Q: How does a small protein grip an exposed β-strand flanked by helices, where backbone groups need hydrogen-bond partners and greasy side chains lie among charged ones? That is the problem posed by this site on a Streptomycetaceae transferase.

Target: MLLRTVAAAKPGGVVAESGTGSGVGTAWLHSGLGVGARLVTVERDQELARRAAGVFAGDSRVSVLTGDWRLLEPHAPFDVFFCDGGGKRDDPGRVVELLAPGGILVLDDFTPSAEWPPRFDGEVDDLRLFYLTHPDLDATEVLTTPASSAIVAARRQAPR

Starting 63-residue minibinder: MKSKKTEGFKTEDEAYKAYVKVTREHGYMAQAEVYEEDGKWYLTAFAKKGNEYVEIVDEEEEN

Modelled complex:
Amino acid sequence: MLLRTVAAAKPGGVVAESGTGSGVGTAWLHSGLGVGARLVTVERDQELARRAAGVFAGDSRVSVLTGDWRLLEPHAPFDVFFCDGGGKRDDPGRVVELLAPGGILVLDDFTPSAEWPPRFDGEVDDLRLFYLTHPDLDATEVLTTPASSAIVAARRQAPR
Amino acid sequence: MKSKKTEGFKTEDEAYKAYVKVTREHGYMAQAEVYEEDGKWYLTAFAKKGNEYVEIVDEEEEN
Repeated sequence: MLLRTVAAAKPGGVVAESGTGSGVGTAWLHSGLGVGARLVTVERDQELARRAAGVFAGDSRVSVLTGDWRLLEPHAPFDVFFCDGGGKRDDPGRVVELLAPGGILVLDDFTPSAEWPPRFDGEVDDLRLFYLTHPDLDATEVLTTPASSAIVAARRQAPR
Repeated sequence: MKSKKTEGFKTEDEAYKAYVKVTREHGYMAQAEVYEEDGKWYLTAFAKKGNEYVEIVDEEEEN
């Protein structure tokens, strides 16, 4: 639902996903994909990637890549980046760098925290803090279920 | 979608660089794979042309 809306907001844009998985996020992004837009998704697991490629084979706007999340890089900058796999934890600075100015980053699967700075397992959640306080992002955290949250962020555009 | 295995690369970085070159030269691709098998790394890439996927990397049977 959120993913469909964000994809629809960027008609003609490049929409990227790290971590195709079973294709649920991919399907939501696809459901909002504009006629001139493109969806590029990457999955390390060959079987999962092959199944997703089969589902989307009839749509030339969709590219399913098999391998490391860095396979997304030549397709940047991204107007929408749903980073649900590689990059999110292992190279968060690079994830931000791959966004187009005004591009939207969505990071799923956080545990809501009542405290600031946010905590996970009794410790400050440095990863979440990195994204929420990144100088190039206008970021916020939203609940997706009572027990889970996502970060939604826009990359700030340079002043003109 | 089928691809013919070509001569592999010694390292992941070499396969990645080949992938980047193919992507830069041919633009958007419908599907690509970079994977490891038996200590070597391989790239396969296809672009959709009409109703067919056409391999971007060399294909021996086509010349």

A: The starting design lays its first strand, around residues 30 to 34, against target V64 and T66, while its first helix covers target L71 and P74. Every structure and outcome here is computed, with nothing measured. Each variant is a set of binder substitutions made on the incumbent, the best design so far.

Q: What about E12P, Y35W and Y53D? Helical E12 sits near the like-charged target D68, Y35 grazes target Q46, and Y53 hydrogen-bonds to the backbone of target A57.

A: This variant scores below the start. W35 still only grazes Q46, while P12 and D53 make no lasting contact. The lost hydrogen bond may outweigh any relief from charge repulsion.

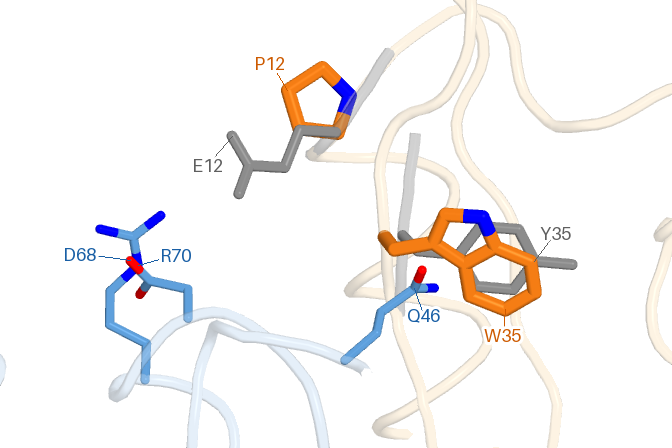
E12P and Y35W near target Q46, D68 and R70, with old side chains gray, new ones orange and target residues blue. Only one of the repeated predictions is pictured each time, with dashes for its possible hydrogen bonds; the text goes by what most predictions agree on, which may be fewer bonds.

Q: And A30N, V34I and E60D? A30 pairs with the backbone of target V64, V34 pairs with target T66 and rests against target L71, and E60 is off the interface.

A: It scores above the start and becomes the incumbent. I34 keeps valine's contacts and D60 stays clear. N30 retains the pairing and adds hydrogen bonds to the backbone of target S60 and V62. An amide satisfying exposed backbone is the likeliest gain, though it isn't tested alone.

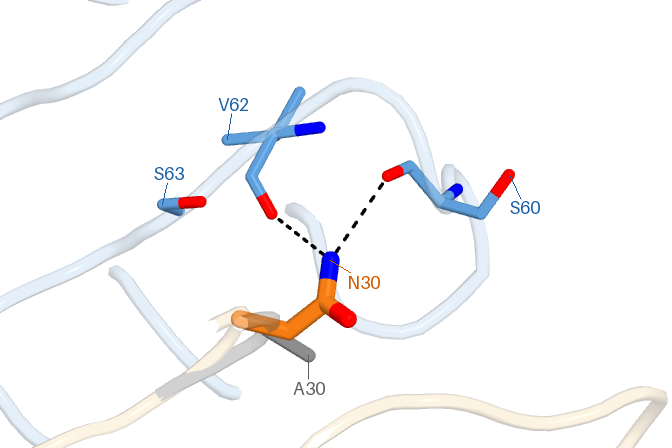
A30N beside target S60, V62 and S63.

Q: E33 now lies against target T66, hydrogen-bonds to target Q46 and forms a salt bridge with target R50. What if E33Q joins I34P, at the residue paired with T66?

A: The variant scores far below the incumbent, with no reliable binding mode predicted. Glutamine lacks the charge for a salt bridge, and proline lacks the backbone NH used in strand pairing. Either could be responsible.

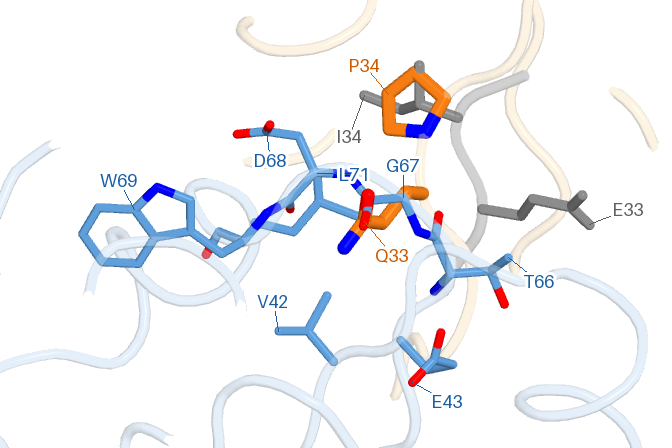
E33Q and I34P overlaid on the earlier pose, with target T66, D68 and L71 among the residues drawn.

Q: How do Q31V, Y35Q and K48E fare? Q31 touches target A53, Y35 brushes target Q46, and K48, on the second strand, leans on target S60.

A: Far below the incumbent, and the complex becomes uncertain. Reversing the charge at 48 may be unfavorable near target D59, but the shorter residue at 31 could also matter.

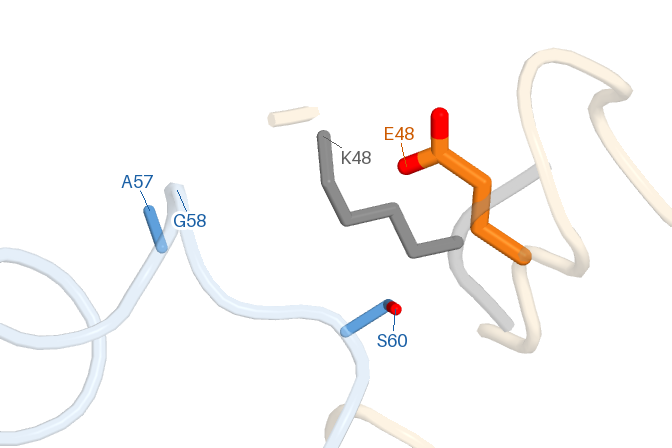
K48E near target A57, G58 and S60.

Q: Take V20F, M29Q and E33D. V20 skims target P74, the backbone of M29 bonds to target S63, and E33 reaches target Q46 and R50.

A: This scores far below the incumbent, without a trustworthy pose. Aspartate keeps the charge but is one carbon shorter, so it may fall short of those partners. Phenylalanine might also crowd the helix contact.

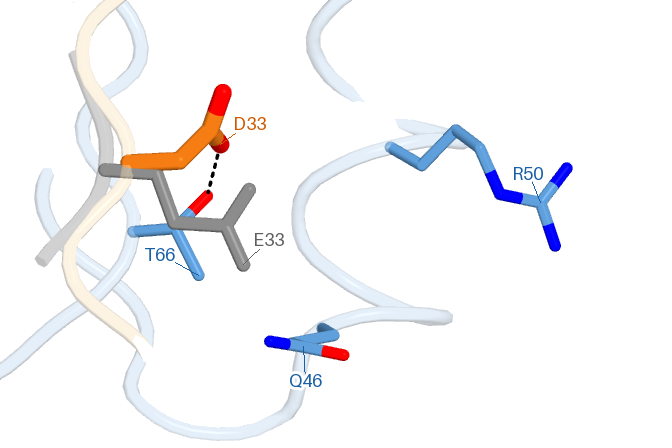
E33D with target Q46, R50 and T66.

Q: What of Y16M with I34Y? Both old residues contact target L71. Y16 also lies along target R70 and hydrogen-bonds to its backbone and to target E73.

A: The pair scores far below the incumbent, and no convincing placement emerges. Methionine cannot replace the tyrosine hydroxyl, and a large ring at 34 may not fit where isoleucine did.

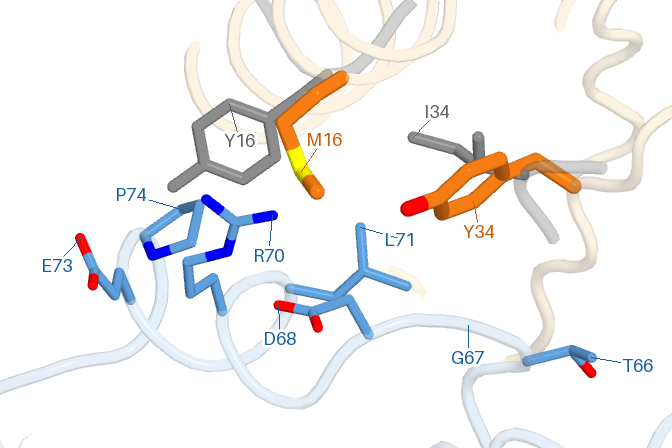
Y16M and I34Y around target T66, R70, L71 and E73.

Q: Consider E12K, N30V and E33D. E12 is on the fringe of target D68 and R70, N30 bonds to target S60, V62 and V64, and E33 bridges to target R50.

A: The score falls far below the incumbent's, leaving the docking unresolved. Valine has no side-chain hydrogen bonds to offer and the acid is shortened, which could mask any benefit of lysine near D68.

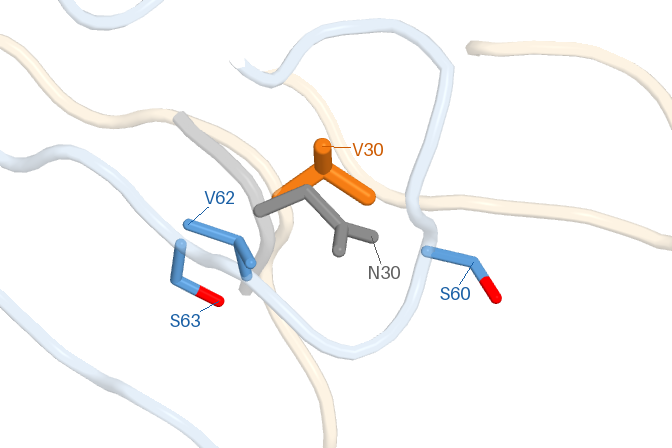
N30V beside target S60, V62 and S63.

Q: And Y16S with Y53A? Y16 covers target R70 and L71, while Y53 rests on target A57 and bonds to its backbone.

A: This variant scores far below the incumbent and has no dependable pose. Serine keeps a hydroxyl but lacks tyrosine's reach and flat surface, and alanine has neither, so both flanks of the interface probably suffer.

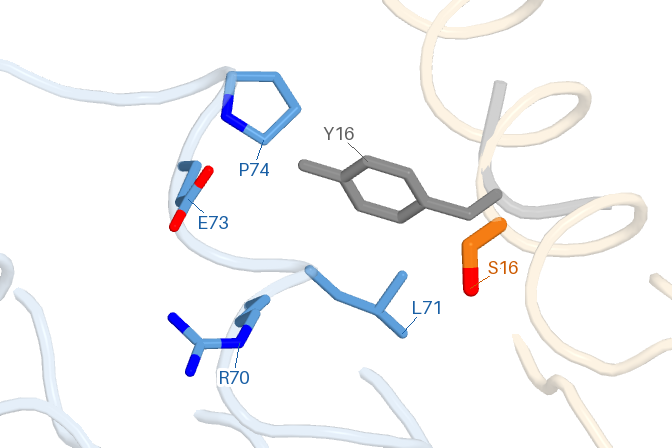
Y16S facing target R70, L71, E73 and P74.

Q: Suppose N30V comes with F9V and T44E. Of the three old residues, only N30 holds the target, through S60, V62 and V64.

A: It scores far below the incumbent. V30 makes a backbone bond to target S63 in place of asparagine's contacts, V9 stays clear, and E44 just reaches target R50. Binder K48 finds the backbone of target D59 and V62, but Q31 loses target A53 and Y53 loses its bond to target A57. The binder seems to shift, perhaps for want of N30, though shrinking F9 could disturb its fold.

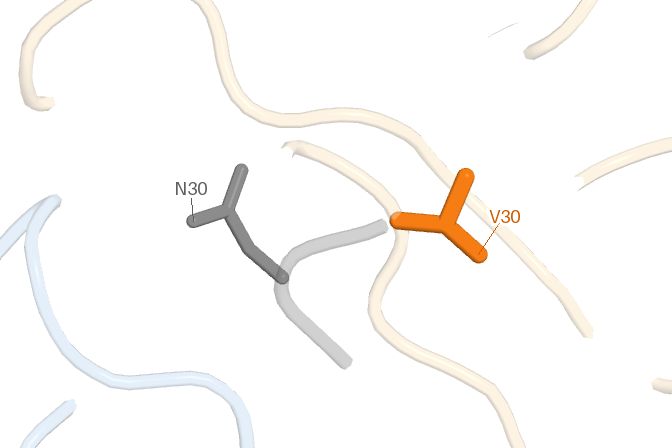
N30V, with the old binder overlaid on the new pose and no target residue near enough to draw.

Q: What happens with D13L, A32L and E33F? D13 and E33 form salt bridges with target R70 and R50 respectively, and A32 pairs with target T66.

A: They score far below the incumbent, with no credible complex. Hydrophobic side chains would leave both arginines without their partners, and leucine may be too bulky at 32.

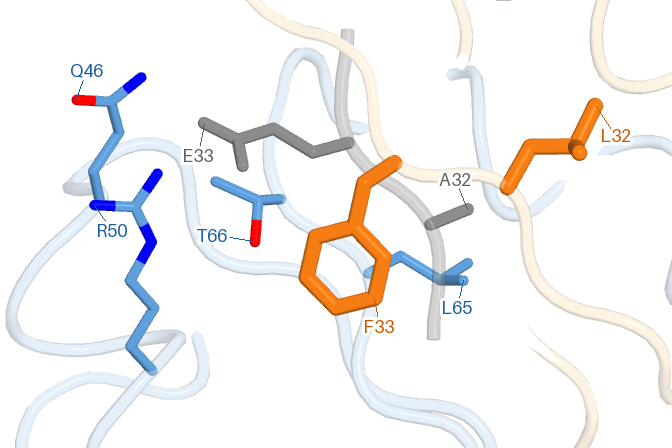
E33F and A32L overlaid on the earlier pose, beside target Q46, R50, L65 and T66.

Q: How about Y16D and R24Q? Y16 contacts target R70, L71 and E73, whereas helical R24 has no regular partner on the target.

A: The variant lands far below the incumbent, its position uncertain. Y16D is the likelier cause, since it uncovers L71 and puts an acid near E73.

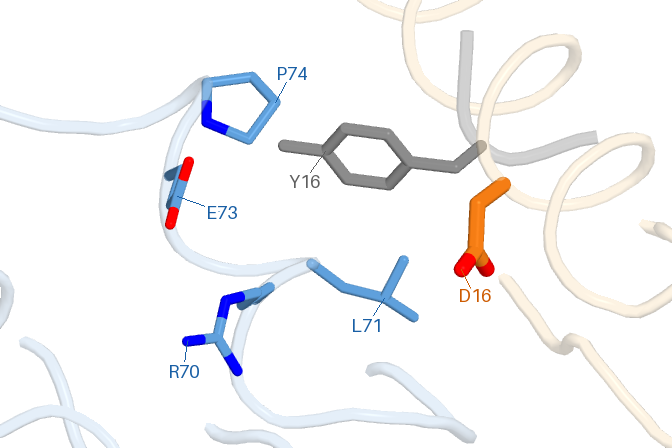
Y16D among target R70, L71, E73 and P74.

Q: A47K and K49V change second-strand residues that make no consistent target contact. What do they do?

A: Together they score above the incumbent and are carried forward. Neither new residue engages the target, so the contacts don't explain the gain. Valine favors β-strands and might steady the binder's sheet.

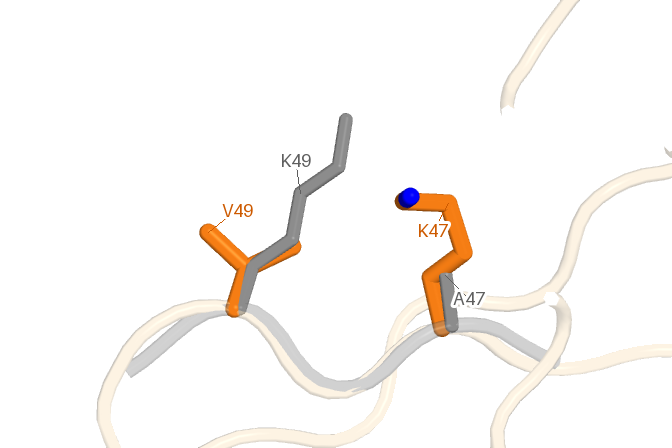
A47K and K49V, with no target residue near enough to draw.

Q: What about Y28F, M29I and A32P? In the loop, Y28 lies against target R38 and H75, and M29 bonds to target S63. A32 now pairs with both target V64 and T66.

A: That scores far below the incumbent, and the prediction offers no firm pose. Proline at 32 removes a backbone NH in the middle of the paired strand, making it the main suspect.

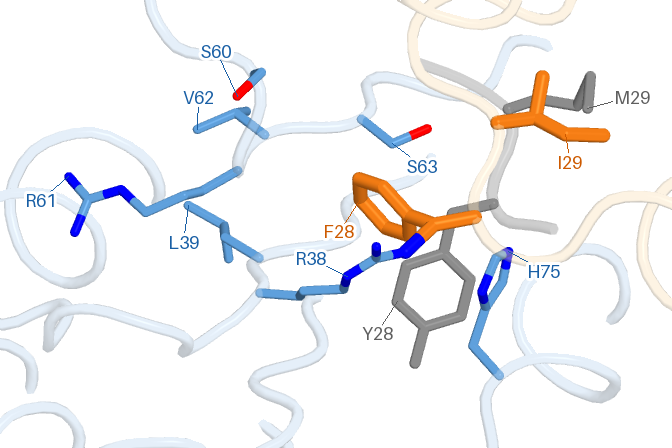
Y28F and M29I near target R38, V62, S63 and H75.

Q: And T6S, M29V and N30P? T6 is away from the target, M29 holds target S63 through its backbone, and N30 bonds to target S60, V62 and V64.

A: These score far below the incumbent. S6 stays clear, V29 keeps S63 and P30 keeps V64, but the bonds to S60 and V62 vanish. Binder D13 also loses target R70, A32 loses target V64, and K48 leaves target G58. Replacing the asparagine plausibly loosens the whole arrangement.

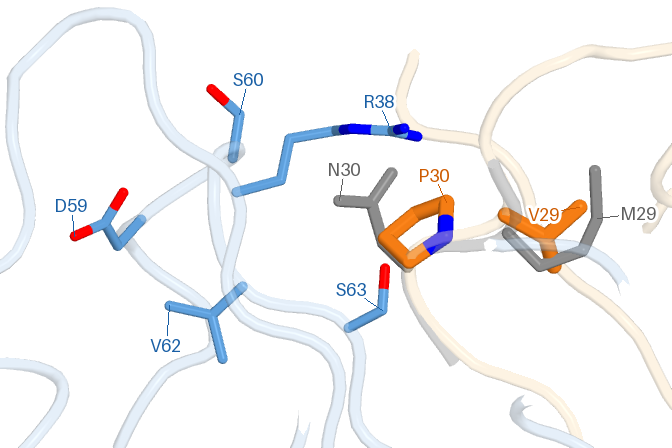
N30P and M29V beside target R38, S60, V62 and S63.

Q: How does M29P do with Q31L, given M29's backbone bond to target S63 and Q31's contact with target A53?

A: It scores below the incumbent. P29 preserves the bond, while L31 only brushes target A53 and V64. Binder Y28 and K48 gain bonds to the backbone of target P74 and A57 respectively, but K48 stops leaning on target G58, and Y53 on A57. That looser packing may be the cost.

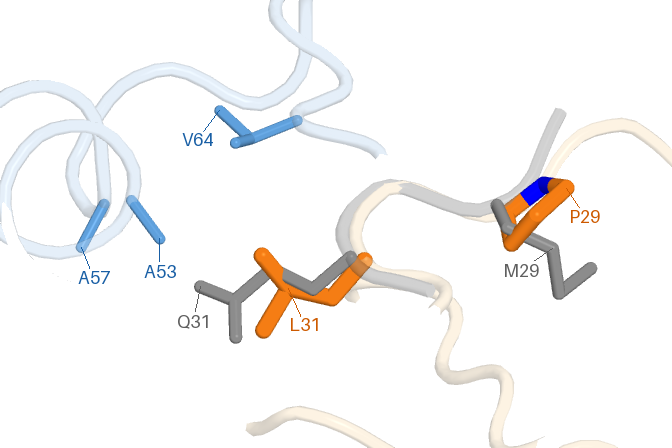
M29P and Q31L with target A53, A57 and V64.

Q: Take Y16V, Y28M and M29Q. Y16 sits on target R70 and L71, Y28 on target R38 and H75, and M29 bonds to target S63.

A: The result is far below the incumbent, with no well-defined complex. Every variant lacking Y16 has behaved this way, which points to the lost ring and hydroxyl, though none changes it alone.

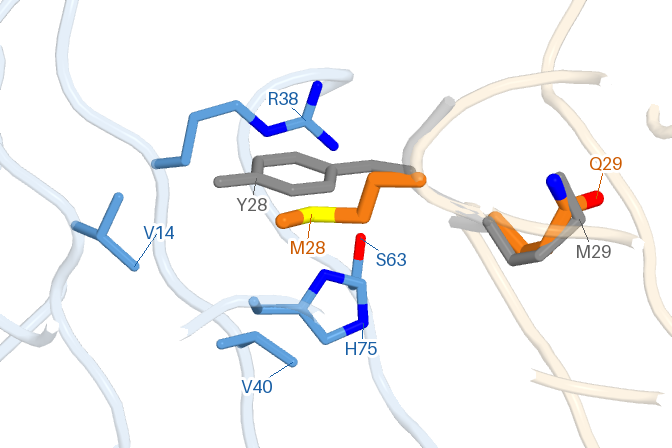
Y28M and M29Q near target V14, R38, V40, S63 and H75.

Q: What if Y28M comes with M29P and E37K? Y28 touches target R38 and H75, M29 bonds to target S63, and E37 is outside the interface.

A: This scores above the incumbent and replaces it. M28 keeps R38 and H75 and also reaches target V40 and S63, while binder T23 settles against H75. P29 retains its bond, and K37 stays clear. Flexible methionine may fit this recess better than a ring, with proline stiffening the loop. Both appeared in lower-scoring variants, so context evidently matters.

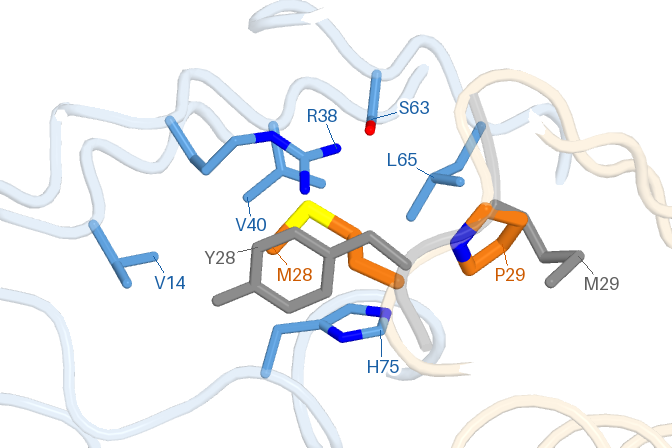
Y28M and M29P with target V14, R38, V40, S63, L65 and H75.

Q: And Q31L with D58S and E62Q? Q31 rests on target A53, and the two acids, near the binder's tail end, have no stable target contact.

A: It scores about level with the incumbent, which stays. L31 skims target A53 and V64, and S58 and Q62 remain unengaged. Binder K48 trades target G58 for a bond to the backbone of target A57, and Y53 again stops resting on A57. Leucine seems tolerable here, with no evident advantage.

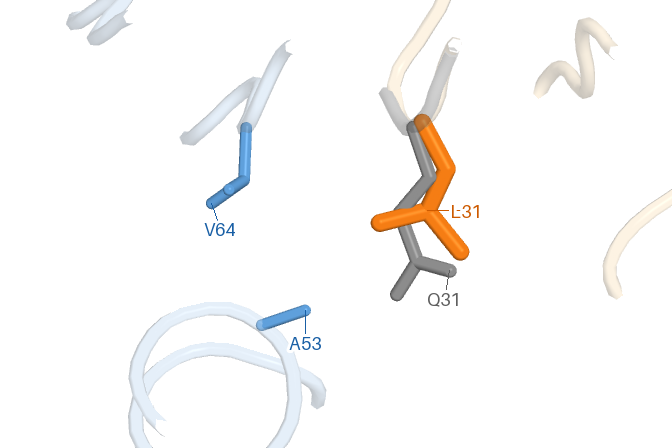
Q31L beside target A53 and V64.

Q: Which design comes out best?

A: The one carrying Y28M, M29P, A30N, V34I, E37K, A47K, K49V and E60D. It scores far above the start, and its interface is predicted with confidence.

Final sequence: MKSKKTEGFKTEDEAYKAYVKVTREHGMPNQAEIYEKDGKWYLTAFKKVGNEYVEIVDEDEEN

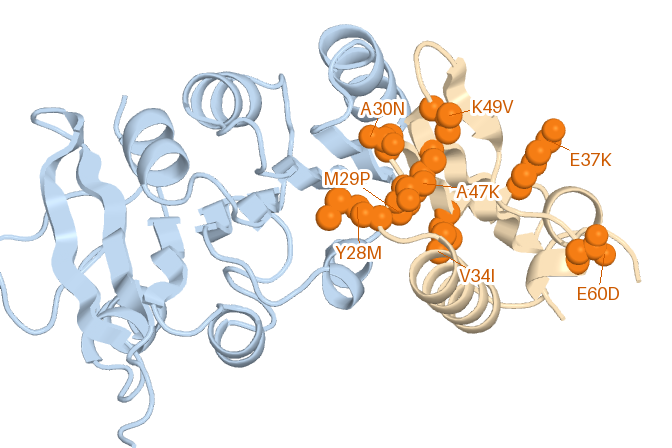
The final complex, with the target pale blue, the binder pale orange and side chains that differ from the start as orange spheres.

Q: So what does this target want from a binder?

A: The predictions favor a strand paired with target V64 and T66, with a small residue at binder position 32 and a branched aliphatic one at 34 against target L71. They favor asparagine at 30 for the backbone of target S60 and V62, and glutamate at 33, long enough to reach target Q46 and R50.

On the helix, the best design keeps tyrosines at 16 and 19, which cover L71 while making hydrogen bonds, and an acid at 13 for target R70. Methionine at 28, followed by proline, suits the recess by target R38, V40 and H75, while K48 and Y53 hold the target loop from A57 to S60.

The predictions argue against proline at 30, 32 or 34, replacing Y16, shortening or neutralizing E33, and acids at 48 or 53. Because substitutions always came in groups, each of these preferences is an inference.